The target is a YdeI/OmpD-associated family protein from a Candidatus Woesearchaeota archaeon, possibly a single domain of it.

Target sequence: MVTKDEAKRYLCDAAPEQCFWINNGPILKNIEELANALPGMAEDTFRHHVNNEKNDFSSWVRDVIGDQKLANELASSKNRDSALKKIRNRLNSLKKKAG

The site includes strand residues Phe20, Trp21 and Ile27, loop residues Asn23, Asn24 and Lys54, and helical residues such as Glu17, His49, Asp56 and Trp60. The binder is a nanobody with binding loops CDR1, CDR2 and CDR3, numbered sequentially along its chain.

Starting nanobody: QVQLVESGGGLVQAGGSLRLSCAASRRISSINAMAWFRQAPGKEREFVAKIVTSGDYTTYGDSVKGRFTISRDKGKNTVYLQMDSLKPEDTAVYYCAASDYSYGRLTAKNVDYWGQGTQVTVSS

Co-folded model of the target and the binder:
Amino acid sequence: MVTKDEAKRYLCDAAPEQCFWINNGPILKNIEELANALPGMAEDTFRHHVNNEKNDFSSWVRDVIGDQKLANELASSKNRDSALKKIRNRLNSLKKKAG
Amino acid sequence: QVQLVESGGGLVQAGGSLRLSCAASRRISSINAMAWFRQAPGKEREFVAKIVTSGDYTTYGDSVKGRFTISRDKGKNTVYLQMDSLKPEDTAVYYCAASDYSYGRLTAKNVDYWGQGTQVTVSS
Repeated sequence: MVTKDEAKRYLCDAAPEQCFWINNGPILKNIEELANALPGMAEDTFRHHVNNEKNDFSSWVRDVIGDQKLANELASSKNRDSALKKIRNRLNSLKKKAG
Repeated sequence: QVQLVESGGGLVQAGGSLRLSCAASRRISSINAMAWFRQAPGKEREFVAKIVTSGDYTTYGDSVKGRFTISRDKGKNTVYLQMDSLKPEDTAVYYCAASDYSYGRLTAKNVDYWGQGTQVTVSS
């Protein structure tokens, strides 16, 4: 149950110092860039951010993007393919709502 | 176990310059950022500057922006702080810091490794 304004906000770029710094990888500005980065991400890089101790992608989406629903779904994702599917489904939903 | 070793501190007159260095005792594969904090007597540690190790993105505390420059030596896990136009209020112990955090502000709570500190004293 996301409003049009919320959907637009969740799709926007983060402020420069709030962008995501992938370990040994690119800087991500928004959730679409995260989705684009996941298919080619090395397993070691993914495990740096997502492991038994933390999920940096979930934390970033919650703290910076502000999309609590997506953040919760990512928190339960233990592998790259699951995370990618959830982000892509969310992106499709948000883009439709934003118009 | 990683040790961060600062050097380059000392006594300098207001308006002067110093260059601090910080070296890691060995490579740290989990580090996304290195930074400098400082602590004046009776105050909490204050963020000074950071550099993100992938892409050389830098940020600065408001009180030092335009006067201090953080940089790094890519192959050696060494970070530098060039301090210009020093003021007496820059007097503090300067700590090197390293963290694997991935976004947002680097705070004392998300620093993984601290150096022992190096004293900088700026006389008027």

All structures and effects on binding are computed, and none has been checked by experiment. Each step edits the parent, the best design so far.

Problem: What does Ser102Ala in the binder's CDR3 do?

Solution: The calculation is indifferent, and the parent stays. Alanine loses serine's hydrogen bonds to target His49 and Asp56 but keeps the backbone bond to Trp21 and the packing against Phe20 and Asp56. A new bond from binder Ser54 to the target's Gly25 backbone may compensate.

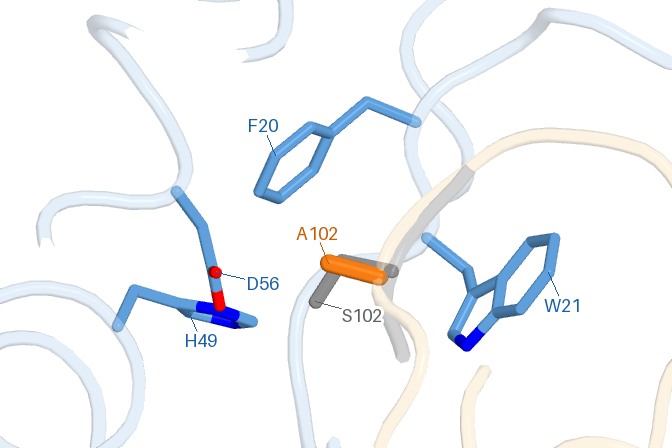
Ser102Ala beside target Phe20, Trp21, His49 and Asp56, with the old side chain gray, the new orange and target residues blue. The close-ups each come from a single predicted structure, whose polar contacts are dashed; the discussion ignores those that don't recur across predictions.

Problem: How does Tyr57Gly in CDR2 fare?

Solution: It is neither favored nor disfavored, so the parent remains. Tyrosine lies against target Trp21 and hydrogen-bonds to the Pro16 backbone, whereas glycine makes no lasting contact. Those interactions appear dispensable in this parent.

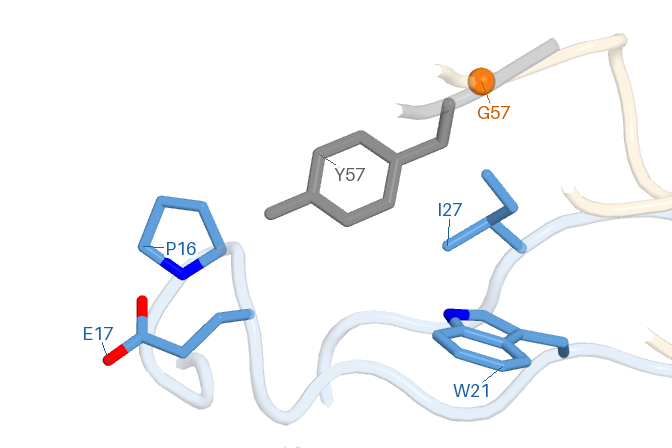
Tyr57Gly with target Pro16, Glu17, Trp21 and Ile27.

Problem: What follows from Tyr101Arg and Tyr103Trp, both in CDR3?

Solution: The calculation strongly favors the pair, which is carried forward. Trp103 gives up tyrosine's hydrogen bonds to target Ser59 and Asp63, but still packs against Phe20, Ser59, Trp60 and Val64 and adds Gln18 and Asp56. Arg101 only grazes target Trp21, where tyrosine packed. Binder Ser54 now rests on that ring as Tyr57 leaves it. The larger indole plausibly fills a mostly hydrophobic patch better, though neither edit is tested alone.

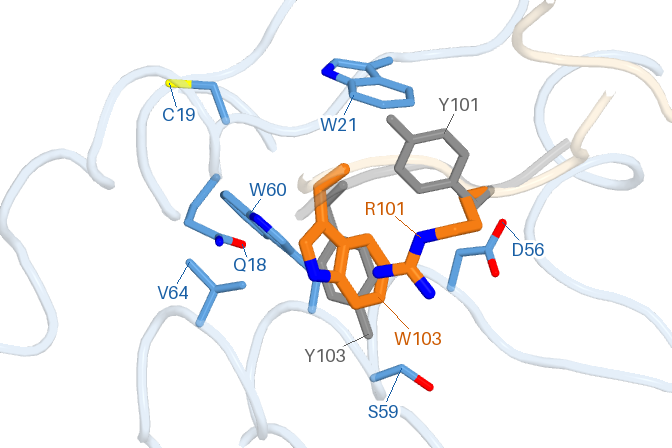
Tyr103Trp and Tyr101Arg with target Gln18, Trp21, Asp56, Ser59, Trp60 and Val64.

Problem: What about Gly104Glu in CDR3?

Solution: It is strongly disfavored and dropped. Glycine forms a backbone-to-backbone hydrogen bond with target Glu17, while the variant cannot be reliably placed on the target. A side chain may crowd this close approach, and a negative one could also repel Glu17.

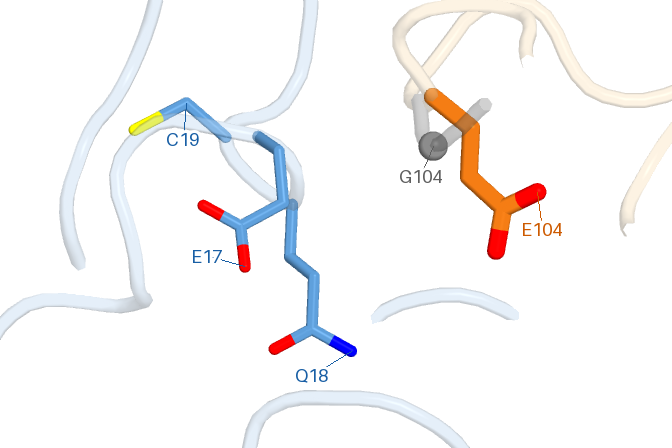
Gly104Glu near target Glu17, Gln18 and Cys19.

Problem: How is Ser102Thr in CDR3 judged?

Solution: The calculation heavily disfavors it, leaving the parent in place. Threonine keeps the backbone bond to target Trp21 but, despite its hydroxyl, loses the bonds to His49 and Asp56. CDR1 and CDR2 also lose contacts with target Ile22, Asn23 and Asn24. Since alanine shed the same bonds harmlessly in the earlier parent, threonine's branching may be the difficulty.

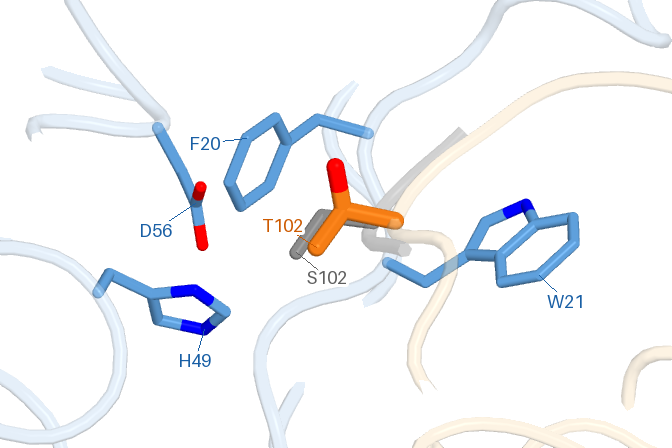
Ser102Thr with target Phe20, Trp21, His49 and Asp56.

Problem: What comes of Ser54Gly in CDR2?

Solution: The edit is favored and joins the parent. Serine packs against target Trp21 and Ile27 and bonds to the Ile22 backbone; glycine merely brushes Ile22, Asn24 and Gly25. Binder Ala33 gains packing on Trp21, while Thr53 loses its packing on Asn24. The contacts alone do not explain the gain, though glycine may let the loop settle more comfortably.

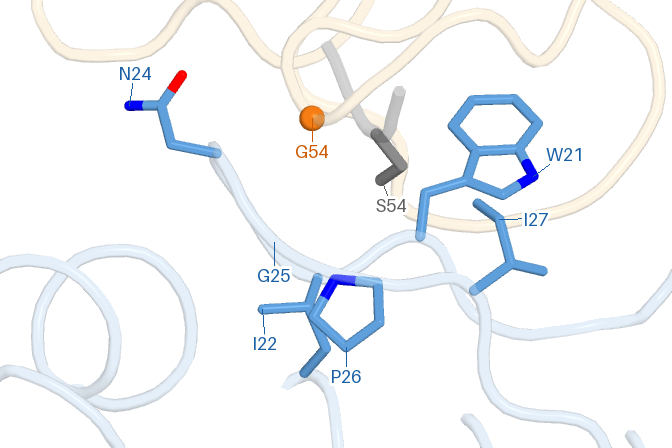
Ser54Gly with target Trp21, Ile22, Asn24, Gly25 and Ile27.

Problem: What happens with Thr59Ser in CDR2 and Arg105Gly in CDR3?

Solution: Together they are strongly disfavored, and neither is kept. Binder position 59 has no stable target contact either way. Arg105 lies against target Glu17, a suitable partner for its positive charge, but glycine hardly reaches it. CDR1 also loses its hydrogen bonds to target Trp21 and Asn23. Removing arginine is the likelier cause, though it is not isolated.

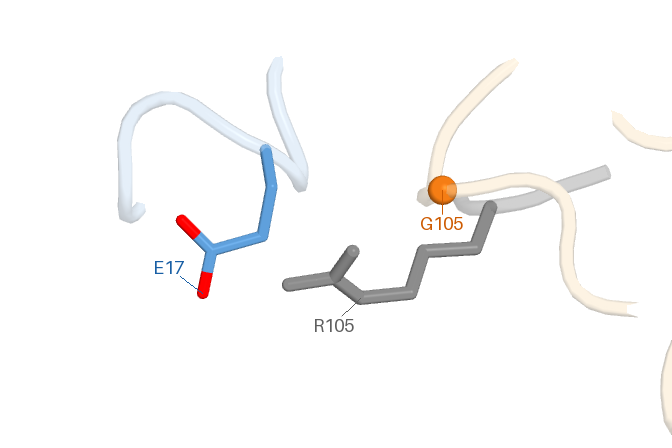
Arg105Gly beside target Glu17.

Problem: How do Ser30Tyr in CDR1 and Ser102Ala in CDR3 fare together?

Solution: The calculation strongly disfavors them, and the parent holds. Either residue at binder position 30 only skims target His48. Ala102 again forfeits the bonds to target His49 and Asp56, and binder Asn32 loses its bond to the Trp21 backbone. Alanine was neutral earlier, so either the tyrosine is costly or this parent depends more on serine.

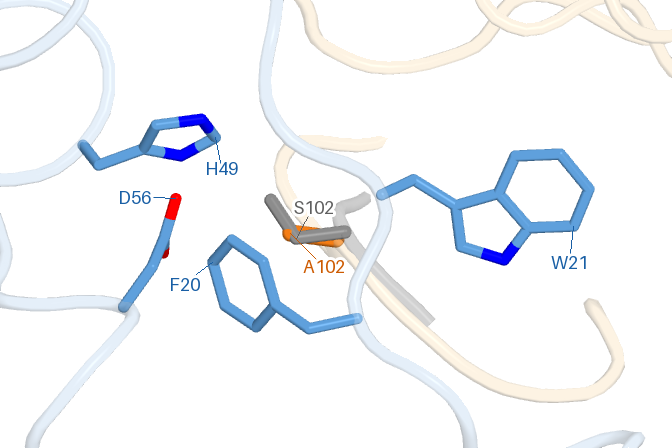
Ser102Ala with target Phe20, Trp21, His49 and Asp56.

Problem: What results from Asn32Asp in CDR1 with Arg101Tyr in CDR3?

Solution: This pair is heavily disfavored and set aside. No dependable binding arrangement emerges. In the parent, Asn32 hydrogen-bonds to target Asn23 and the Trp21 backbone, and aspartate lacks its amide donor. That may matter, but restoring tyrosine in place of Arg101, which only grazes Trp21, could also contribute.

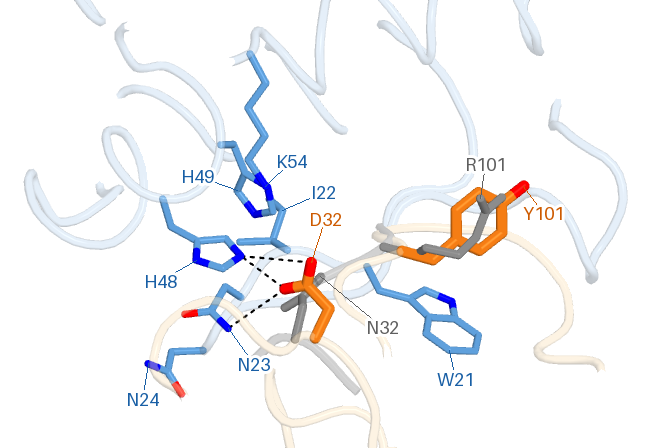
Asn32Asp and Arg101Tyr with target Trp21, Asn23, His48, His49 and Lys54.

Problem: What of Ile31Val in CDR1 with Gly104Ser in CDR3?

Solution: Strongly disfavored by the calculation, they are discarded. The parent's Ile31 and Gly104 use their backbones to bond with target Asn23 and Glu17, respectively; the variant's placement is uncertain. With the glutamate result, this suggests position 104 has little room for a side chain, although valine may share the blame.

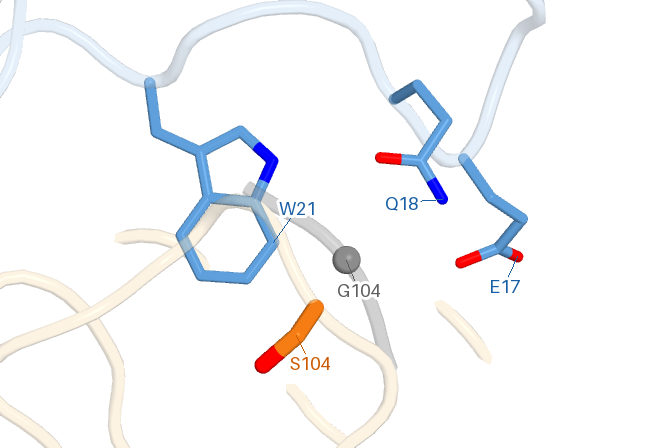
Gly104Ser, laid onto the parent's pose, with target Glu17, Gln18 and Trp21.

Problem: What does Asp100Phe do in CDR3?

Solution: It is strongly disfavored, so aspartate stays. A salt bridge with target Lys54 gives way to simple packing, and the binder shifts. CDR1 trades its bonds to target Trp21 and Asn23 for bonds to His48, Glu53 and Lys54. The charge pair probably helps hold the binder in register.

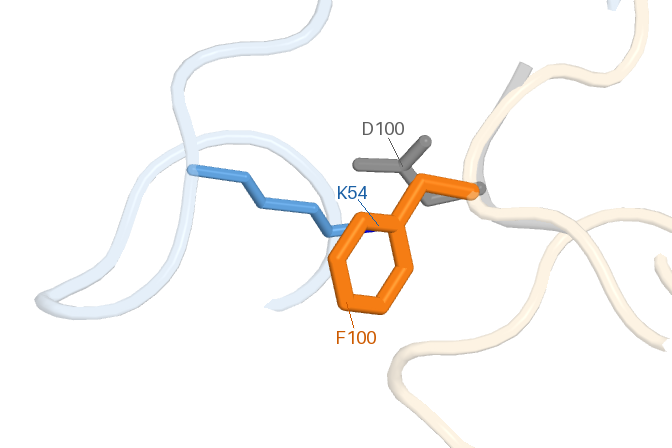
Asp100Phe beside target Lys54, with the old binder laid onto the new pose.

Problem: How do Ser29Asn in CDR1 and Tyr57Trp in CDR2 compare with the parent?

Solution: They are disfavored and not retained. Binder position 29 stays peripheral, brushing target His48 and now Asn23. Tyr57 packs against target Trp21 and Ile27 in this parent, but tryptophan finds no lasting contact. The larger ring may fit poorly, though its effect is not isolated.

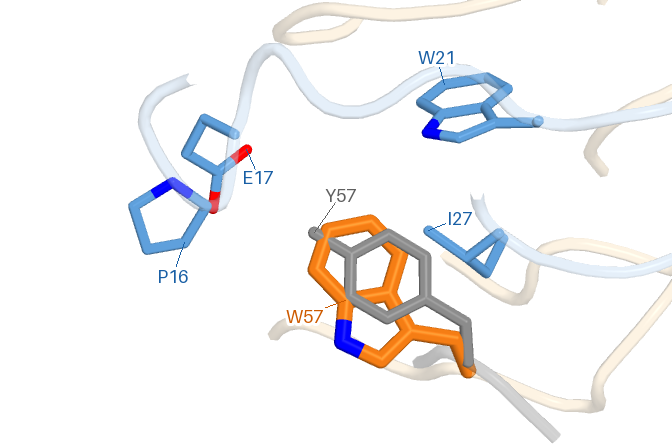
Tyr57Trp with target Pro16, Glu17, Trp21 and Ile27.

Problem: What follows Thr59Asp in CDR2 and Arg105Tyr in CDR3?

Solution: The calculation heavily disfavors the combination, and the parent stands. The variant has no trustworthy placement. Thr59 has no stable target contact to lose, whereas Arg105 rests against target Glu17. Losing that positive charge could explain both results at 105, but position 59 changes each time too.

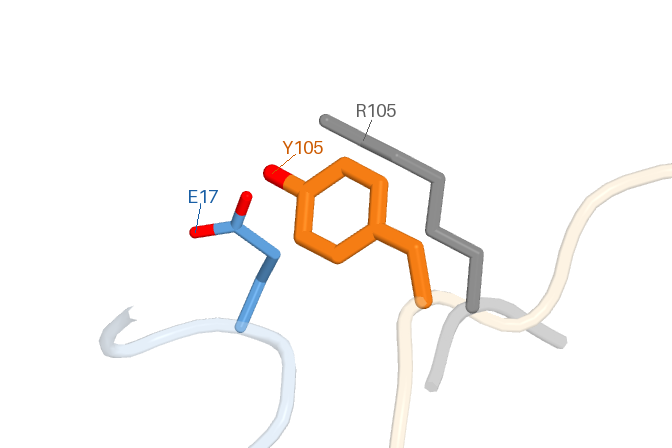
Arg105Tyr beside target Glu17.

Problem: What happens when Ser29Asn in CDR1 accompanies Ser102Gly in CDR3?

Solution: The pair is strongly disfavored and left behind. How it would sit on the target is unresolved. Ser29 scarcely meets target His48, while glycine at 102 removes the hydroxyl serving His49 and Asp56 and may loosen the backbone paired with Trp21. Glycine is thus the more plausible culprit, without proof.

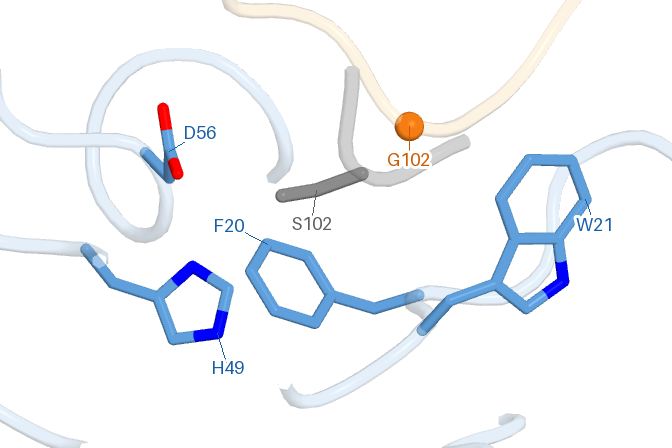
Ser102Gly with target Phe20, Trp21, His49 and Asp56.

Problem: How does Arg101Lys in CDR3 fare?

Solution: The calculation strongly disfavors it, so arginine remains. Both residues only graze target Trp21. Binder Asn32 exchanges its bond to the Trp21 backbone for one to His48, and Tyr57 gains one to the Pro16 backbone. These changes hardly explain so large a loss, but positive charge alone appears insufficient.

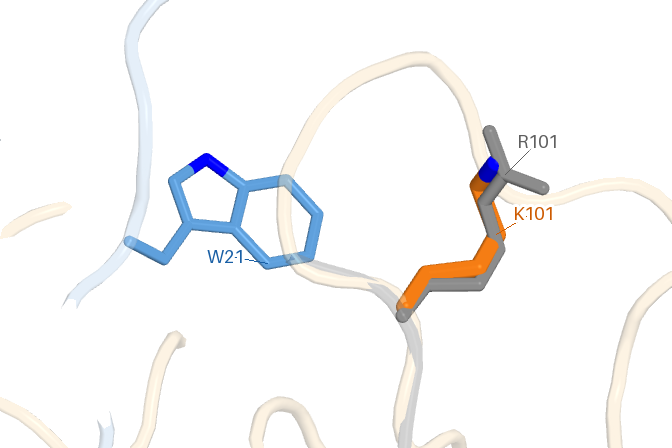
Arg101Lys beside target Trp21.

Problem: What is the effect of Lys50Met in CDR2?

Solution: It is disfavored, and lysine is kept. Both side chains lie against target Trp21. Binder Trp103 gains packing on Asp56, but Ile31 loses its bond to Asn23 and Asn32 its packing there. Lysine's charge may help near target Glu17, although no salt bridge is seen.

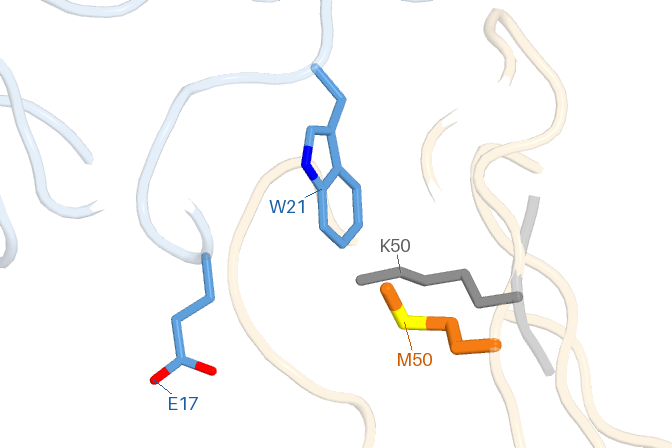
Lys50Met with target Glu17 and Trp21.

The best design carries Ser54Gly, Tyr101Arg and Tyr103Trp. The calculation strongly favors it over the start and models its interface with confidence.

Final nanobody: QVQLVESGGGLVQAGGSLRLSCAASRRISSINAMAWFRQAPGKEREFVAKIVTGGDYTTYGDSVKGRFTISRDKGKNTVYLQMDSLKPEDTAVYYCAASDRSWGRLTAKNVDYWGQGTQVTVSS

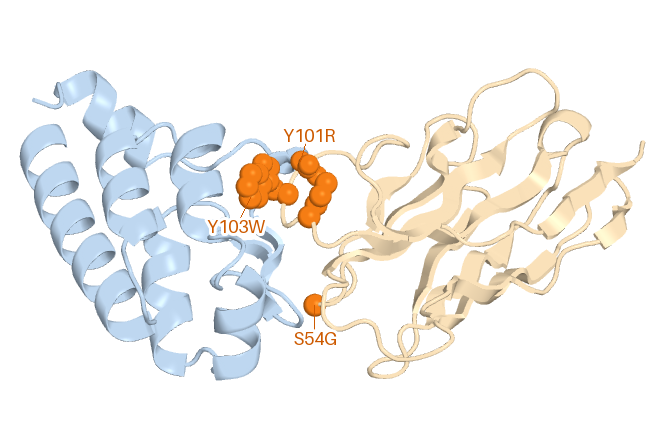
The final complex, with the target pale blue, the binder pale orange and side chains that differ from the start as orange spheres.

What does this target want from a binder? The predictions favor a CDR3 with acidic Asp100 facing target Lys54, arginine at 101, and a large aromatic at 103 against Phe20, Trp60 and Val64, with the support for tryptophan coming from a paired edit. They favor small, unbranched Ser102, whose backbone pairs with target Trp21 and whose hydroxyl reaches His49 and Asp56, then Gly104 and, less certainly, Arg105 beside Glu17.

In the other loops, the preferred model has binder Ile31, Asn32 and Thr53 hydrogen-bonding to target Asn23, binder Ala33, Lys50, Val52 and Tyr57 surrounding target Trp21, and glycine at 54. The predictions argue against a side chain at 104, branching at 102, phenylalanine at 100, lysine at 101 and methionine at 50. They also caution against disturbing CDR1's hold on target Trp21 and Asn23, which weakens in many disfavored variants.